# Substitutions in a nanobody against a bacterial nucleotidyltransferase domain protein

The target is a bacterial polymerase beta nucleotidyltransferase domain-containing protein.

Target sequence: MQDMDKKNALILGRDYVNFLVSNRYYNVKEAFLFGSYTRGRFNDDSDIDIALVLAGYKDTIKELSNLMRLRRNFDLRIEPHPITEEDFKSGNPFAEEIKKGVKIL

Starting nanobody, numbered sequentially: QLQLVESGGGLVQPGGSLRLSCEASGFTLSNKNVYWYRQAPGKQRELVAFISDDDRTLYADSVKGRFTISRDNAKNTVYLQMNSLRPEDTAIYYCVTRHNSRGTGREYWGKGTPVTVSS

Here is the predicted structure of the unmutated complex.
Amino acid sequence: MQDMDKKNALILGRDYVNFLVSNRYYNVKEAFLFGSYTRGRFNDDSDIDIALVLAGYKDTIKELSNLMRLRRNFDLRIEPHPITEEDFKSGNPFAEEIKKGVKIL
Amino acid sequence: QLQLVESGGGLVQPGGSLRLSCEASGFTLSNKNVYWYRQAPGKQRELVAFISDDDRTLYADSVKGRFTISRDNAKNTVYLQMNSLRPEDTAIYYCVTRHNSRGTGREYWGKGTPVTVSS
């Protein structure tokens, strides 16, 4: 596909989540496509921003680092954004931005 | 030619400060997630700071409160301000971003800028 559209971004995002789950890297509770693809400001260079609602972690940068390592073995267009269930429920600004996106899990 | 260039490293005493710069050539950083990694001799590379395309920031616990990542779009540059430096911050520091010049794009890494913190 020459242009990245929202439909293809949703497919790739779901595939990334399935990659994480089927290889037992993470128990993903919810996942969302957000950012440029949901705001309509995307092009061939746009990242596919995927929020991943995860349980049981304390250090967000460590999880981001691991998710970035794993995307290198999958697809570099994916930009993972981990969030705890607690923070997701808290209504903080990041959680609210994620909720404006499209649920993909 | 597409590249990232880090600068600002050097030798500094514990408690000192350095500001690292990451400047892109051939593409813009203004809409990109940018990562700072470091690698000490004999250790695995670790992510220490992140700034998203909308300026949301994250830091490793080991540097939180001491390091600040920021962006200056007019200069096509991302900075890492490092304060209260400790010997354990000694490493080569790399900035990283993804850019699509063909296909799915690539991760671009600078060549690194060495930082030595020693009394």

All structures and effects on binding described here are computed, not measured.

## Gly105Arg and Glu107Ser

In the binder's CDR3, Gly105 grazes target Leu76, and Glu107 forms salt bridges with target Arg71 and Arg72. With both replaced, predicted binding is much weaker, and no reliable pose emerges. Losing the salt bridges is a plausible cause, as is adding an arginine near target arginines, but this mutant cannot separate them.

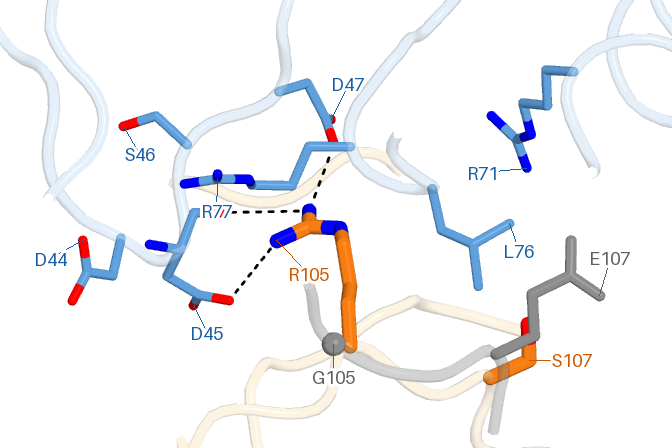
Gly105Arg and Glu107Ser near target Arg71, Leu76 and Arg77, with old side chains gray, new ones orange and target residues blue. In every panel, a dashed line is a polar contact in that particular model; the text goes by what most predictions agree on, which may be fewer bonds.

## Tyr35Trp

Tyr35 in CDR1 rests against target Met68 and hydrogen-bonds to target Glu79. Predicted affinity falls sharply with tryptophan. The complex cannot be modelled with confidence, but the larger ring probably fits poorly, and it lacks tyrosine's hydroxyl.

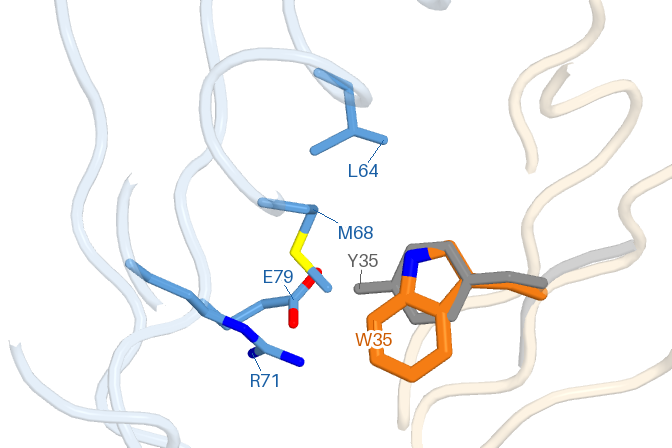
Tyr35Trp with target Leu64, Met68, Arg71 and Glu79.

## Asn100Arg

Asn100 in CDR3 hydrogen-bonds to the backbone of target Asp44 and uses its own backbone to bond with target Asp45. Arginine leaves predicted binding about the same. It loses the first bond, keeps the second and lies against both aspartates, which suggests that the asparagine side chain is replaceable.

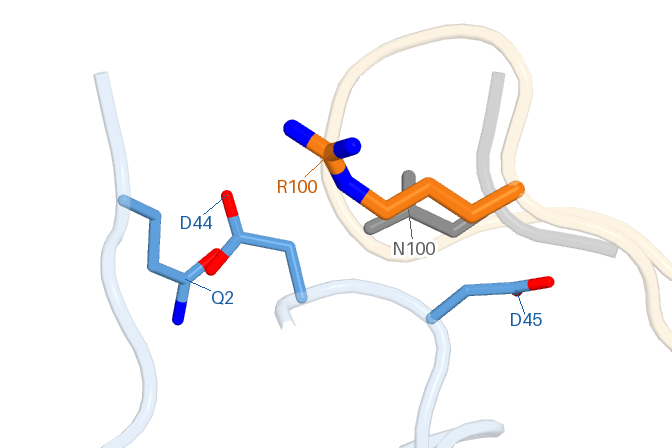
Asn100Arg beside target Asp44 and Asp45.

## Arg56Lys

Arg56 in CDR2 hydrogen-bonds to target His81 and leans on target Phe94. Predicted binding is far weaker with lysine, and the pose becomes uncertain. Since the charge is preserved, the site likely depends on arginine's reach and flat, hydrogen-bonding guanidinium group.

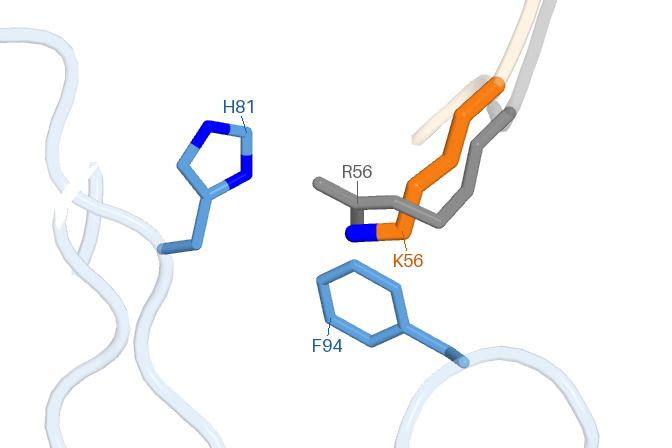
Arg56Lys with target His81 and Phe94.

## Tyr59Leu

Tyr59 in CDR2 only brushes target Ile61. Predicted affinity increases with leucine, so this mutant replaces the starting design as the parent sequence. Leu59 is just as peripheral, but the binder's neighboring Leu58 now also contacts Ile61. The benefit may be indirect, through a small adjustment of CDR2 against this hydrophobic residue.

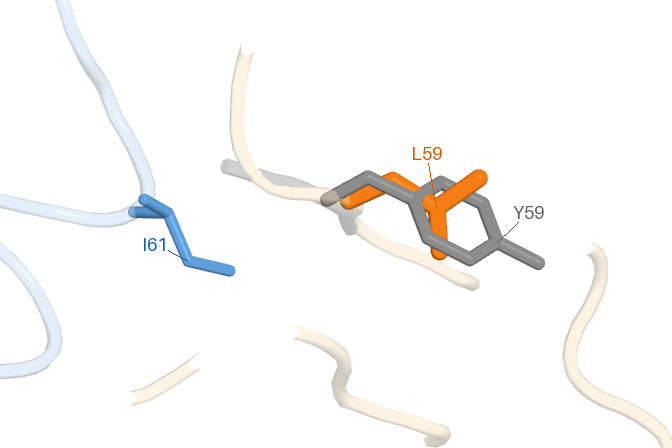
Tyr59Leu next to target Ile61.

## Asp54Ser

Asp54 in CDR2 sits near another negative charge, target Glu97. Serine makes little difference to predicted affinity. The like-charge pairing disappears and binder Asn33 gains a hydrogen bond to target Asp47, but binder Asp53 loses a salt bridge to target Arg39. These effects may cancel.

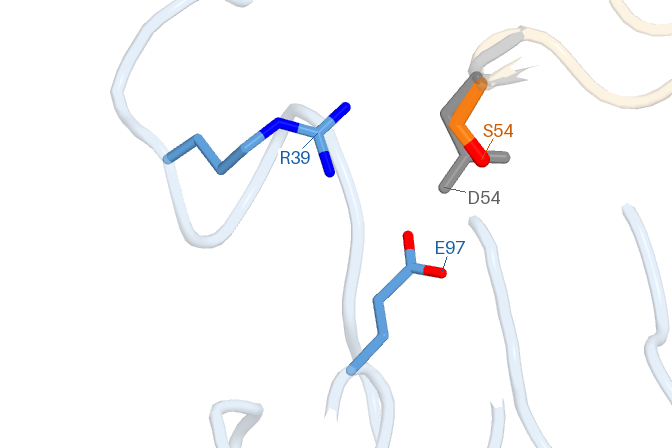
Asp54Ser with target Arg39 and Glu97.

## Arg98Lys and Asn100Arg

Arg98 in CDR3 hydrogen-bonds to the target backbone at Asp45, Ser46 and Leu76 and pairs with target Asp47, while Asn100 holds target Asp44 and Asp45. Predicted affinity decreases for the double mutant.

Lys98 forms salt bridges with target Asp47 and Glu79, but of those backbone bonds it keeps only the one to Leu76. Arg100 sits close to the like charge of target Arg77, and binder Glu107 loses its bridge to target Arg72. Asn100Arg alone is neutral in the starting design, so suspicion falls on Lys98 or the combination.

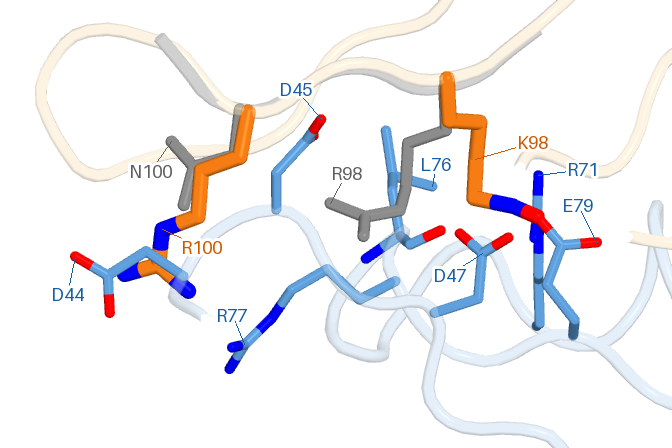
Arg98Lys and Asn100Arg among target Asp44, Asp45, Asp47, Leu76, Arg77 and Glu79.

## Glu107Thr

Besides bridging target Arg71 and Arg72, the binder's Glu107 touches target Leu76. With threonine, predicted binding is much weaker and no dependable pose remains. This single substitution shows that the position matters, probably because a short, neutral side chain cannot satisfy the arginines on this target helix.

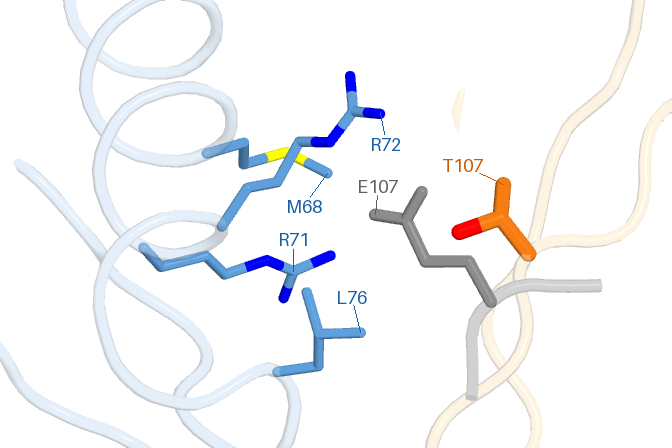
Glu107Thr with target Met68, Arg71, Arg72 and Leu76.

## Asp53Gln and Asn100Lys

Asp53 in CDR2 pairs with target Arg39 but also lies near the negative target Asp49. Asn100 contacts target Asp44 and Asp45. Predicted affinity is essentially unchanged when both are substituted. Gln53 hydrogen-bonds to Asp49, and salt bridges link binder Lys100 to Asp44 and binder Arg98 to Asp45. These gains may only offset the lost bonds to Arg39 and the Asp44 backbone.

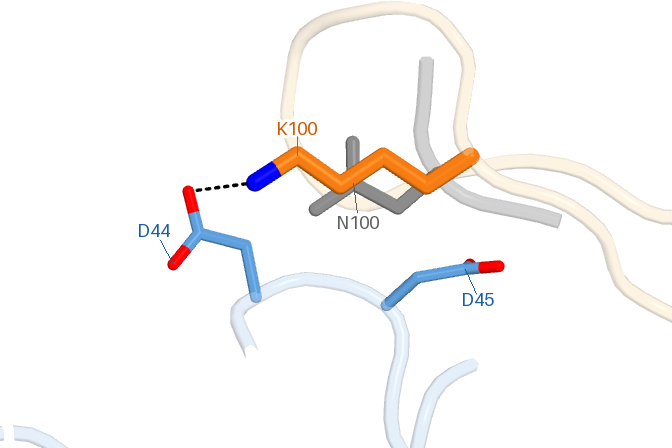
Asn100Lys beside target Asp44 and Asp45.

## Leu59Phe and Glu107Asp

Binder Leu59 skims target Ile61, and Glu107 engages target Arg71 and Arg72. Predicted binding holds roughly steady. Phe59 stays marginal, while the shorter Asp107 reaches only Arg71. Elsewhere, some contacts with target Ile61 and Asp45 disappear, and binder Arg98 gains a bridge to target Glu79. Set against the threonine result, this suggests that negative charge matters more than length at position 107.

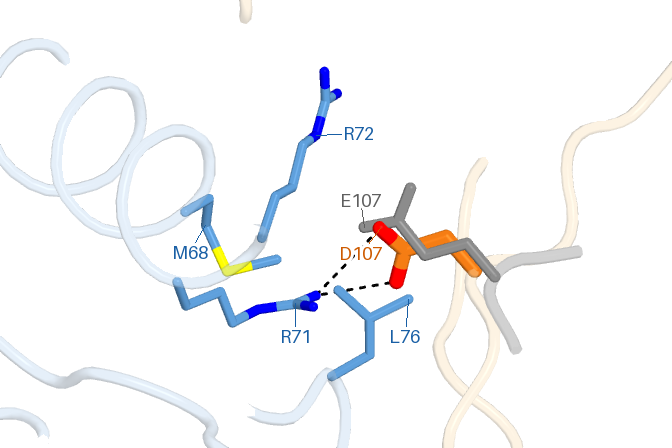
Glu107Asp with target Met68, Arg71, Arg72 and Leu76.

## Asp53Lys and Gly105Ala

Binder Asp53 has both the positive target Arg39 and the negative target Asp49 nearby, and Gly105 hardly meets target Leu76. Predicted affinity rises, and both substitutions join Leu59 in the parent sequence.

Lys53 forms salt bridges with target Asp47 and Asp49, whereas Ala105 makes only glancing contact with target Leu76 and Arg77. Binder Arg98 also gains a bridge to target Asp45, although some nearby hydrogen bonds are lost. Turning repulsion into attraction at position 53 is the likeliest explanation, but neither substitution is tested alone.

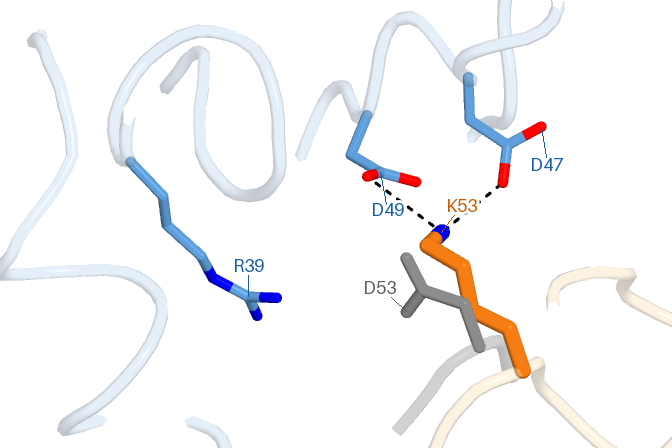
Asp53Lys with target Arg39, Asp47 and Asp49.

## Tyr35Phe and Asn100Val

Binder Tyr35 hydrogen-bonds to target Glu79, and Asn100 to target Asp44 and Asp45. This pair of substitutions makes predicted binding far weaker. Phe35 nestles against target Leu64 and Met68, and Val100 against target Asp45 and Arg77, but the hydrogen bonds at both positions are gone. Nonpolar contact apparently cannot replace them. A need for the tyrosine hydroxyl would fit the tryptophan result, though valine may share the blame.

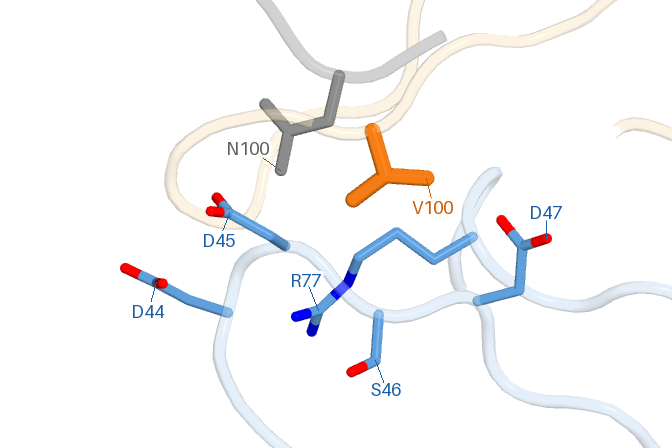
Asn100Val near target Asp44, Asp45 and Arg77, with the old binder overlaid on the new pose.

## Asn100Pro and Glu107Arg

In CDR3, Asn100 bonds to target Asp44 and Asp45, and Glu107 to target Arg71 and Arg72. Predicted affinity falls. Pro100 still touches Asp45 but has no backbone NH to donate, and Arg107 puts positive charge beside Arg71. Either could be costly. Why the drop is milder than with Glu107Thr is unclear, although new hydrogen bonds to target Asp49 and the backbone of target Pro82 may compensate.

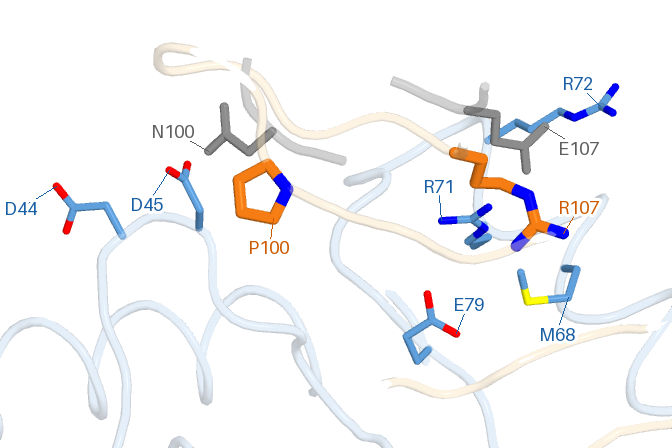
Asn100Pro and Glu107Arg with target Asp44, Asp45, Arg71 and Arg72.

## Asp55Gly and Arg98Thr

Asp55 in CDR2 has no lasting target contact. Binder Arg98 now bridges target Asp45, Asp47 and Glu79, yet lies near the positive target Arg71. Predicted binding is stronger, and the mutant becomes the parent sequence.

Gly55 remains off the interface, while Thr98 hydrogen-bonds to Arg71 and touches target Leu76. Binder Asn33, Tyr35 and Asn100 gain contacts with target Asp49, Leu64 and Ser46, respectively, as some bonds to Asp45 vanish. With binder Lys53 already serving the acidic patch, relieving repulsion at Arg71 may outweigh the lost salt bridges. Lysine at 98 offers no such relief. Gly55 could also contribute by altering CDR2's shape.

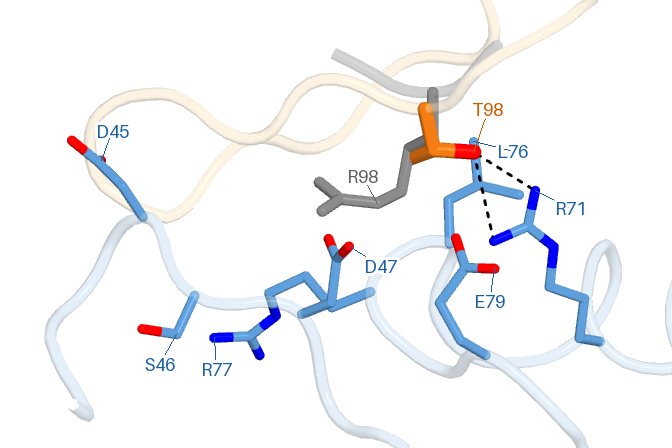
Arg98Thr among target Asp45, Asp47, Arg71, Leu76 and Glu79.

## Leu58Thr and Gly103Asn

Leu58 in CDR2 lies against target Thr60 and Ile61, and Gly103 in CDR3 grazes target Asp44 and Arg77. There is no appreciable shift in predicted affinity. Thr58 keeps the same partners and Asn103 stays at the fringe, which probably explains the tolerance.

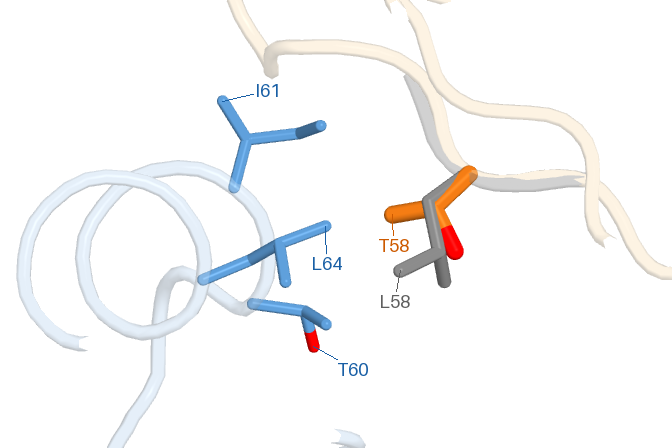
Leu58Thr with target Thr60, Ile61 and Leu64.

## Lys53Phe and Arg102Lys

Binder Lys53 pairs with target Asp47 and Asp49, and the backbone of Arg102 in CDR3 hydrogen-bonds to target Asp45. Predicted binding stays level with the parent sequence, which is retained. Lys102 makes no persistent contact, while Phe53 settles against target Phe34, Gly35, Asp49 and His81. Aromatic packing seems able to stand in for the salt bridges.

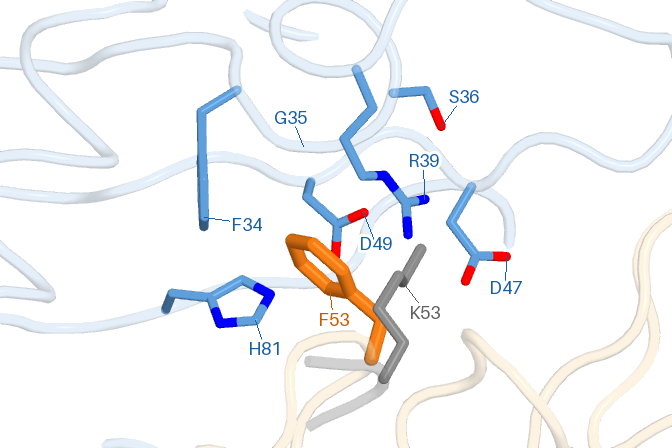
Lys53Phe with target Phe34, Gly35, Asp47, Asp49 and His81.

## The final design and what the target favors

The best design carries Asp53Lys, Asp55Gly, Tyr59Leu, Arg98Thr and Gly105Ala. Its predicted binding is much stronger than the starting nanobody's, and its interface is modelled with confidence.

Final sequence: QLQLVESGGGLVQPGGSLRLSCEASGFTLSNKNVYWYRQAPGKQRELVAFISKDGRTLLADSVKGRFTISRDNAKNTVYLQMNSLRPEDTAIYYCVTTHNSRGTAREYWGKGTPVTVSS

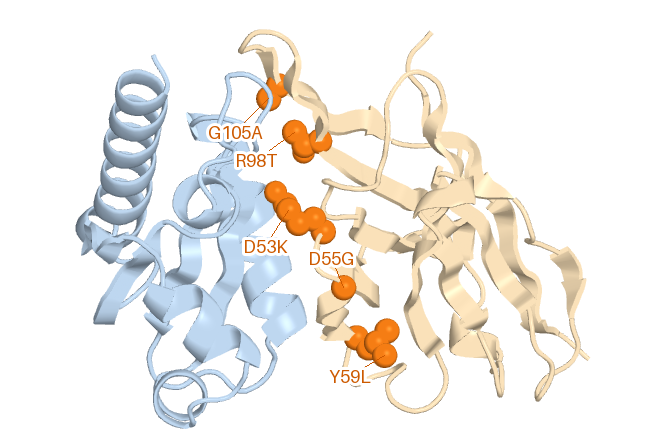
The final complex, with the target pale blue, the binder pale orange and side chains that differ from the start as orange spheres.

The predictions favor three anchors on the binder: tyrosine at 35 for target Met68 and Glu79, arginine at 56 for target His81 and Phe94, and an acid at 107 for target Arg71 and Arg72. Binder Leu47 and Phe50, which are not varied, cover the target helix around Leu64, and nearby position 59 does better with leucine than tyrosine.

Paired substitutions give more tentative support to lysine or phenylalanine at binder position 53, facing target Asp49, and to a small, neutral, polar residue such as threonine at 98, facing target Arg71. Position 100 accepts asparagine, arginine or lysine, all of which can bond to the target's acidic loop.

The predictions argue against tryptophan at 35, lysine at 56, and serine, threonine or arginine at 107. Phenylalanine at 35, lysine at 98, valine or proline at 100, and arginine at 105 also deserve caution, though, like serine and arginine at 107, they appear only in double mutants.